Scientist: The target is a DUF982 domain-containing protein from Xanthobacteraceae, possibly just one domain of it, and the binder is a nanobody.

Target: MSERWDMNLSEPVSFHKDGEARTLRTLDDARGLLSAHEPSEGDRELCQAAVTTVTKAASSGQPSDREMATEQMRILLRSLGWI

Starting binder: EVQLVESGGGLVQPGGSLRLSCAASGSISGAFLLAWYRQAPGKGRELVAGILRSGRTFYADSVKGRFTISRDNAKNTLYLQMNSLRPEDTAVYYCAFQEFDESLGDFQRYWGQGTLVTVSS

Predicted starting complex, target first:
Amino acid sequence: MSERWDMNLSEPVSFHKDGEARTLRTLDDARGLLSAHEPSEGDRELCQAAVTTVTKAASSGQPSDREMATEQMRILLRSLGWI
Amino acid sequence: EVQLVESGGGLVQPGGSLRLSCAASGSISGAFLLAWYRQAPGKGRELVAGILRSGRTFYADSVKGRFTISRDNAKNTLYLQMNSLRPEDTAVYYCAFQEFDESLGDFQRYWGQGTLVTVSS
Repeated sequence: MSERWDMNLSEPVSFHKDGEARTLRTLDDARGLLSAHEPSEGDRELCQAAVTTVTKAASSGQPSDREMATEQMRILLRSLGWI
Repeated sequence: EVQLVESGGGLVQPGGSLRLSCAASGSISGAFLLAWYRQAPGKGRELVAGILRSGRTFYADSVKGRFTISRDNAKNTLYLQMNSLRPEDTAVYYCAFQEFDESLGDFQRYWGQGTLVTVSS
């Protein structure tokens, strides 16, 4: 099965970074943010959890996996202070 | 499966304090994340505070400096100390326990039933 990076998160996730409003809409949006972010020791666990859940969602396409990925992204963004 | 039961909610005046407890039916010492969420009427459930297995804590900006998450692994209990309460803190508060299930290759989350906090004069 090919991975489904163009599928939506279970809902859009809005956040602020560097004074600019941004929104994650797809699994690919989440992947891009995770790829660009340099983890600190303080957020490494959350970054790894987000990668795990986003990757699982892209592989399975299942609504429950996309819900978990979406929530894991919110948890990470909250820990960074971006939401 | 882990069962979670919140307690400590109630009616409090602005500026007051409450301490929420979340009793777990099993060990919480290995949890990836223990967290408090809240849901105000007509709104979605939002993450308020979290504590990771490493002990690192984090908070929503709206509660930072006023709320403190902590845990007692011996009692399998998660706490939320809420100080300087405001009317906008009014919500049902839920505890959550998240662990990684190696056999499923994914996270499992467990929720409590919620405890109501009302901040009103």

How does the starting design sit?

Colleague: Mostly against the target's helices. Numbering each chain sequentially, the binder's F32 lies on target E45, L46 and A49, while its L33, L47 and F58 gather around target I75. In CDR2, binder R56 hydrogen bonds to the target backbone at G42 and S79. In CDR3, binder Q98 hydrogen bonds to target Q72, and R109 forms a salt bridge with target E71. All structures and binding changes here come from computational prediction, not measurement.

Scientist: Suppose F to Y at position 107 were introduced into the binder. What would happen to its binding?

Colleague: It is predicted to improve. In CDR3, F107 rests on target A49, T53 and M68, whereas Y107 rests on A49 and T52. Tyrosine keeps the ring and adds a hydroxyl, which may suit a partly polar surface, though no new hydrogen bond appears there. Elsewhere, binder R53 settles against target E45, R56 lets go of target G42, and F58 leaves target I75. This variant becomes the current lead.

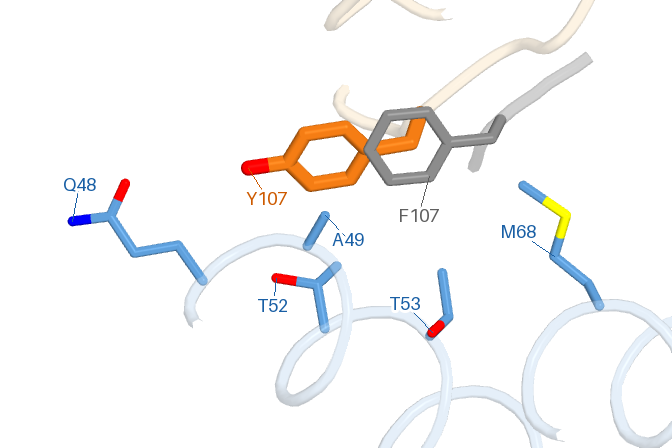
F to Y at position 107 near target A49, T52, T53 and M68, with the old side chain gray, the new one orange and target residues blue. Throughout, dashed lines are the polar contacts of just the one model drawn; the text follows the consensus of the predictions, so the two can differ.

Scientist: Does Q to V at position 98 push the affinity up or down?

Colleague: Sharply down, by prediction. Q98 hydrogen bonds to target Q72, and with valine there is no dependable binding pose. A short, nonpolar side chain cannot make that bond, which may be the cause. The current lead stays.

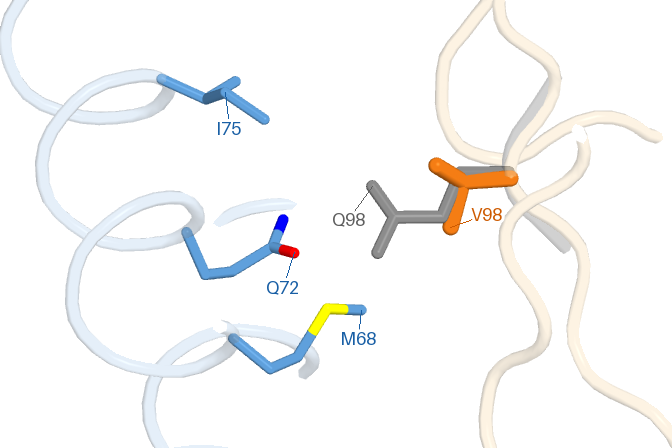
Q to V at position 98, overlaid on the earlier pose beside target M68, Q72 and I75.

Scientist: Summarise the consequence of S to Y at position 54 together with F to H at position 58.

Colleague: Greatly reduced binding is predicted. Both lie in CDR2, where S54 only grazes target G42 and F58 lies against target R78 and S79. The variant cannot be placed reliably. One replacement adds bulk beside a target loop and the other makes a packing ring more polar, but this round cannot separate their effects.

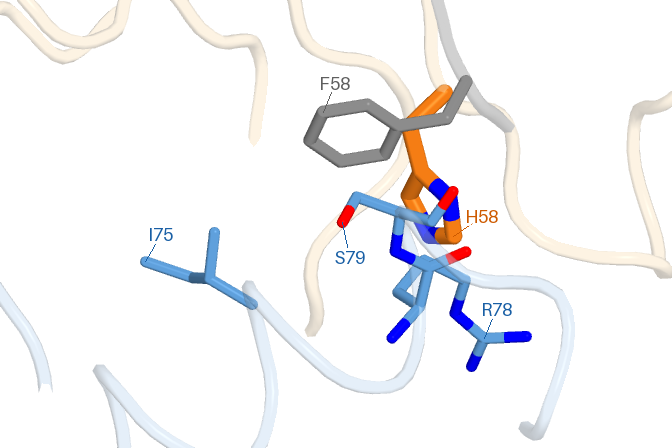
F to H at position 58, overlaid on the earlier pose beside target I75, R78 and S79.

Scientist: What is the expected outcome of R to V at position 56?

Colleague: Probably diminished binding. R56 donates a hydrogen bond to the backbone of target S79, while V56 merely brushes G42. Binder R53 also stops packing against target E45, although F58 regains I75. Valine has neither the reach nor a side-chain donor, so I infer that the backbone bond is worth keeping.

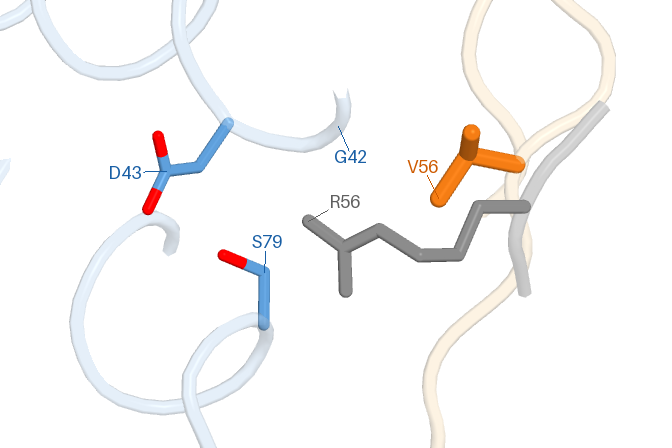
R to V at position 56, with target G42, D43 and S79.

Scientist: Would you label F to N at position 58 a gain, a loss or neutral?

Colleague: A large predicted loss. The phenyl ring lies against target R78 and S79, and asparagine leaves the binder without a convincing pose. A small amide probably cannot replace the broad, nonpolar face that the ring offers to the arginine's long side chain.

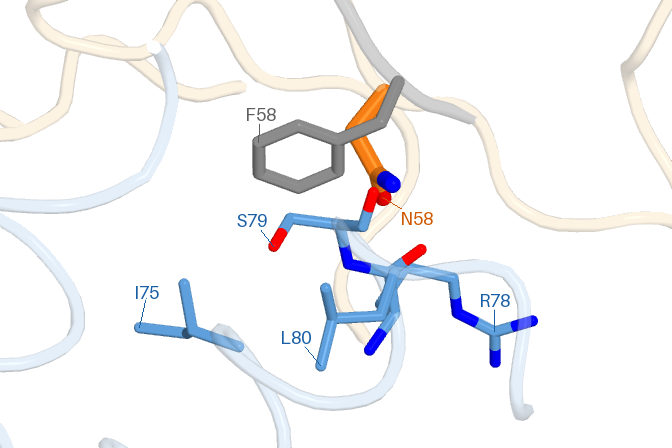
F to N at position 58, overlaid on the earlier pose beside target I75, R78, S79 and L80.

Scientist: Suppose the next round brings L to M at position 33 and Q to K at position 98. What happens?

Colleague: Binding would probably weaken a great deal. L33, in CDR1, touches target I75, and Q98 bonds to target Q72. With both replaced, no trustworthy pose emerges. Methionine changes the shape of a hydrophobic contact, and lysine puts a charge where a neutral amide sat. Either could contribute.

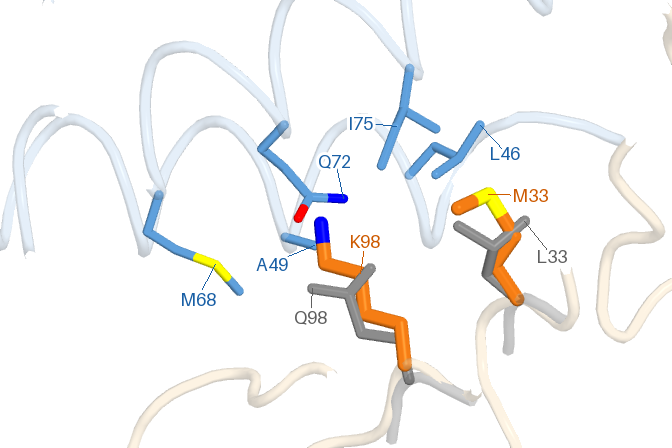
Q to K at position 98 and L to M at position 33, overlaid on the earlier pose near target L46, A49, M68, Q72 and I75.

Scientist: I'd welcome your opinion on L to R at position 33 with R to K at position 53. Up or down?

Colleague: Far down, the prediction says, and the pose is uncertain. In the current lead, L33 meets target I75 and R53 forms a salt bridge with target E45. Lysine could in principle keep that bridge, while arginine brings a charge to a hydrophobic spot. That makes position 33 my suspect, but the pair does not prove it.

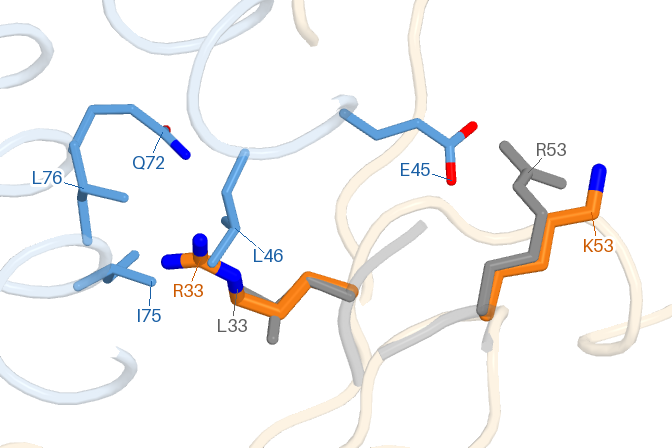
L to R at position 33 and R to K at position 53, overlaid on the earlier pose near target E45, L46, Q72, I75 and L76.

Scientist: Sum up the effect of R to Y at position 53.

Colleague: Reduced binding, as modelled. R53 both leans on target E45 and pairs with its charge, whereas Y53 finds no lasting contact. Binder S54 picks up a hydrogen bond to E45, and R56 and F58 regain target G42 and I75 respectively. Those gains apparently do not make up for the salt bridge.

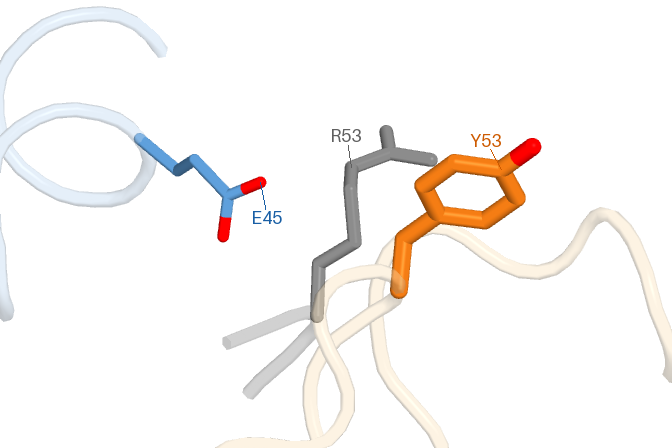
R to Y at position 53, with target E45.

Scientist: What should we expect from F to Y at position 58?

Colleague: Weaker predicted binding. The binder adopts a different pose, with Y58 against target T53, K56 and M68 instead of R78 and S79. The added hydroxyl may fit poorly at the original site, though the contacts do not show why.

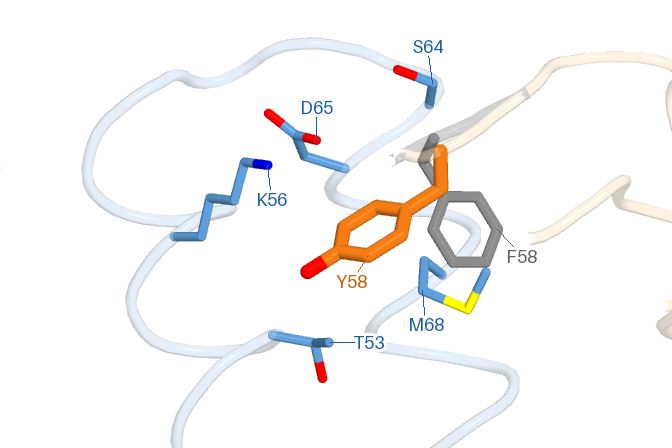
F to Y at position 58, with the old binder overlaid on the new pose near target T53, K56, S64, D65 and M68.

Scientist: Gain, loss or neutral for F to V at position 58?

Colleague: A predicted loss. V58 still touches target R78 and S79, and binder R56 now packs against S79. However, binder L33 loses target I75, and framework L47 loses both I75 and R78. The larger ring may help seat this whole hydrophobic cluster.

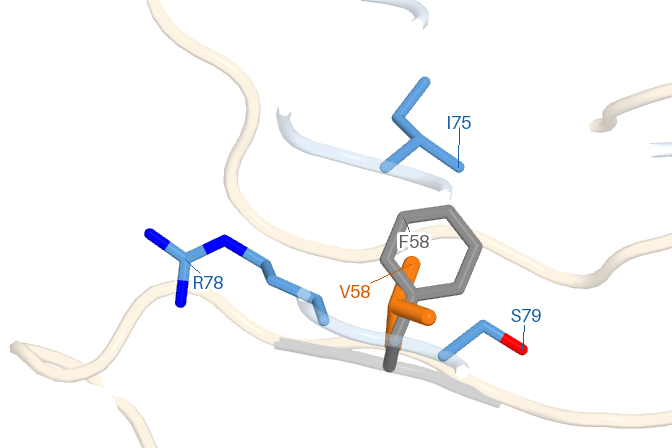
F to V at position 58, with the old binder overlaid on the new pose near target I75, R78 and S79.

Scientist: What if we introduced F to G at position 58 and Q to Y at position 98?

Colleague: Binding would likely fall steeply, and no credible pose is found. Glycine removes the side chain that covers target R78 and S79, while tyrosine puts a bulky ring in place of the amide bonded to target Q72. Both positions have already proved sensitive, so I cannot divide the blame.

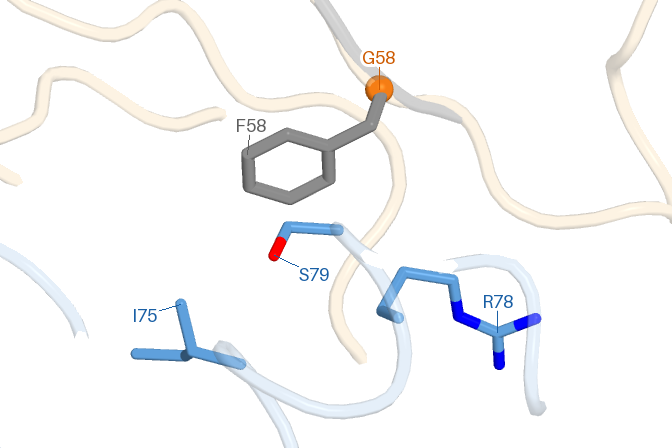
F to G at position 58, overlaid on the earlier pose beside target I75, R78 and S79.

Scientist: Which way does F to H at position 58 push the affinity on its own?

Colleague: Strongly down in the prediction. The packing of F58 on target R78 and S79 gives way to an unresolved pose. Histidine is aromatic but smaller and more polar, so a ring alone seems insufficient. This replacement could account for the earlier paired result, leaving the effect of tyrosine at position 54 unknown.

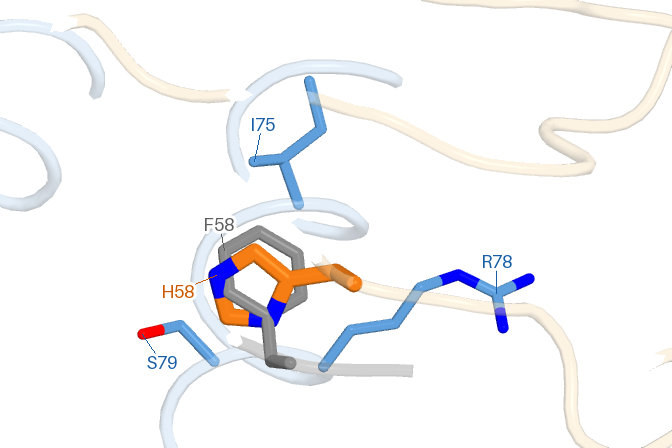
F to H at position 58, with target I75, R78 and S79.

Scientist: Summarise the consequence of F to W at position 32.

Colleague: Much reduced binding is expected. In CDR1, F32 covers target E45, L46 and A49. W32 keeps E45 and A49 but loses L46, while binder R56 gains packing on target S79. Perhaps the larger ring cannot nestle against the leucine, though that contact change hardly explains so large a drop.

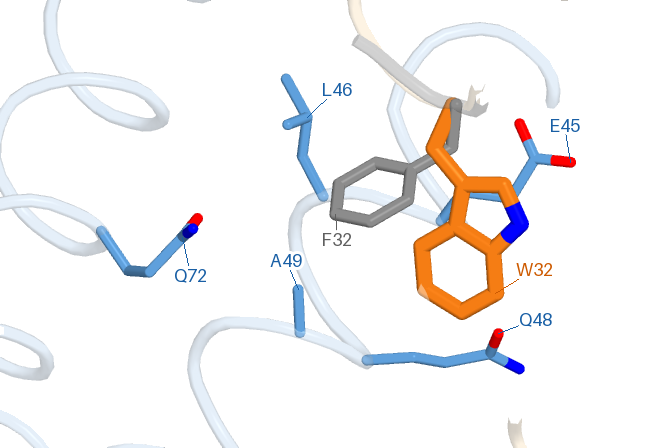
F to W at position 32, with target E45, L46, Q48, A49 and Q72.

Scientist: What is the expected outcome of L to K at position 34 with R to K at position 56?

Colleague: Probably much improved binding. Position 34, in CDR1, has no persistent target contact before or after. Binder K56 keeps the hydrogen bond to the backbone of target S79, as suits another long, positive donor. Binder F58 regains target I75 while L47 loses it. These small shifts do not explain the size of the gain, and neither replacement can take sole credit. Both carry forward in what is now the current lead.

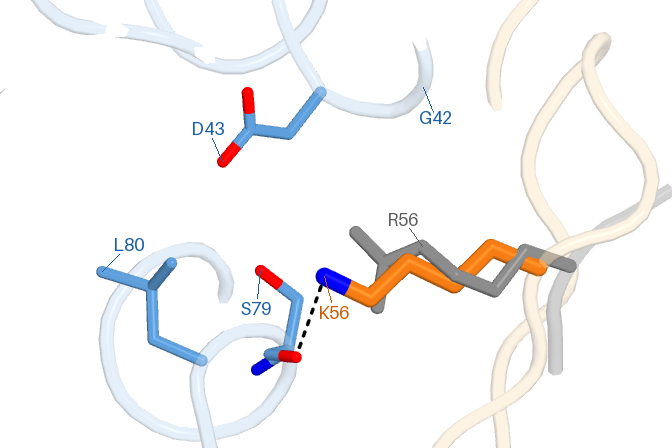
R to K at position 56, with target G42, D43, S79 and L80.

Scientist: How would you label R to N at position 53 with Y to S at position 107?

Colleague: A loss, as computed. N53 gives up the salt bridge and only skims target E45. S107 just brushes target A49, where tyrosine covered A49 and T52. Binder F100 and D106 gain contacts with target Q48 and T52 respectively, apparently too little to offset the two shortened side chains. Their separate costs are unknown.

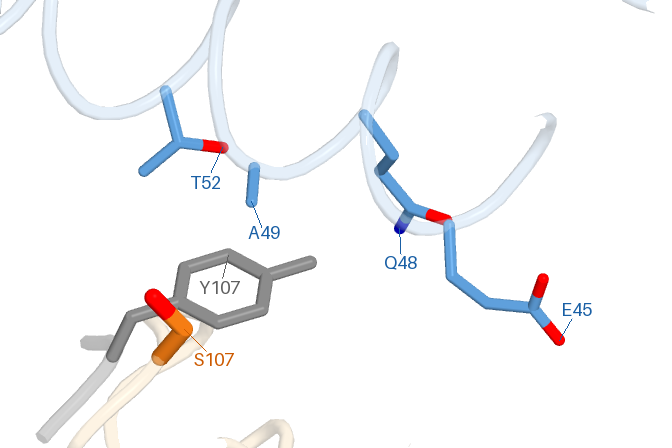
Y to S at position 107, with target E45, Q48, A49 and T52.

Scientist: Suppose L to M at position 33 were introduced alone. What then?

Colleague: Binding is predicted to weaken. M33 touches target I75 just as leucine does, and binder D106 gains packing on target K56, so the contacts offer no clear reason. Branched leucine may simply fit better than flexible methionine.

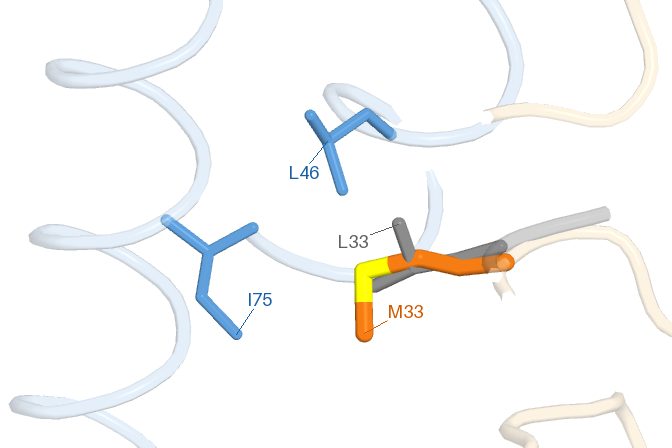
L to M at position 33, with target L46 and I75.

Scientist: Up or down for L to Y at position 33 with F to Y at position 58?

Colleague: A long way down, by prediction. Y33 still meets target I75, but Y58 keeps only R78 and S79, losing I75. Binder D61 loses its salt bridge with target R78, and R109 trades its hydrogen bond to target Q72 for packing on M68. Two larger, more polar side chains may crowd the hydrophobic patch, so the current lead stands.

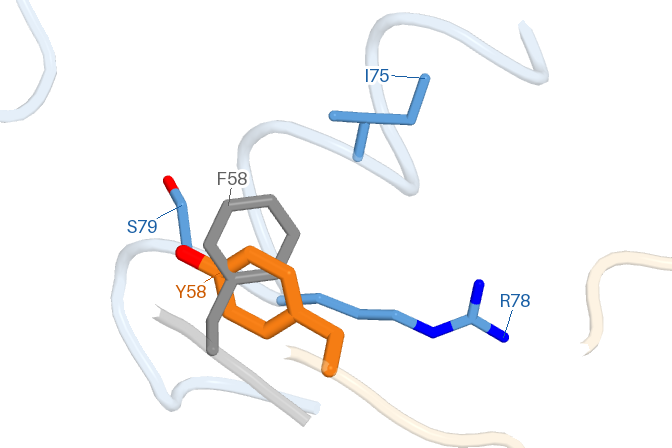
F to Y at position 58, with target I75, R78 and S79.

Scientist: Which design comes out best overall?

Colleague: The one with F to Y at position 107, L to K at position 34 and R to K at position 56. It is predicted to bind far better than the start, with a confidently modelled interface.

Its sequence: EVQLVESGGGLVQPGGSLRLSCAASGSISGAFLKAWYRQAPGKGRELVAGILRSGKTFYADSVKGRFTISRDNAKNTLYLQMNSLRPEDTAVYYCAFQEFDESLGDYQRYWGQGTLVTVSS

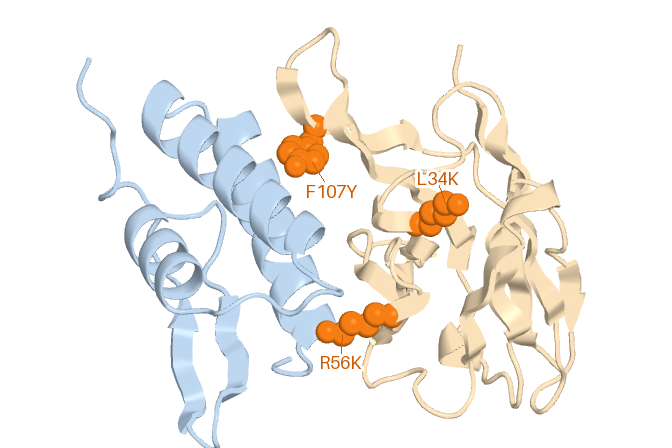
The whole final complex, with the target pale blue, the binder pale orange and side chains that differ from the start as orange spheres.

Scientist: So what does this target want from a binder?

Colleague: The predictions favor closely fitted hydrophobic side chains: binder F58 over target I75, R78 and S79, L33 against I75, and F32 over E45, L46 and A49. Tyrosine is preferred to phenylalanine at binder position 107, by target A49 and T52.

Around these, they favor specific polar partners: binder Q98 for target Q72, R53 for target E45, and a long donor at position 56 for the backbone of target S79. Lysine serves there in the best design, accompanied by K34. That design also pairs binder D61 with target R78 and binder D106 with target K56, though neither pairing is tested directly.

They argue against replacing F58 or L33, even conservatively, enlarging F32, removing the charge at position 53, or putting valine at positions 56 or 98.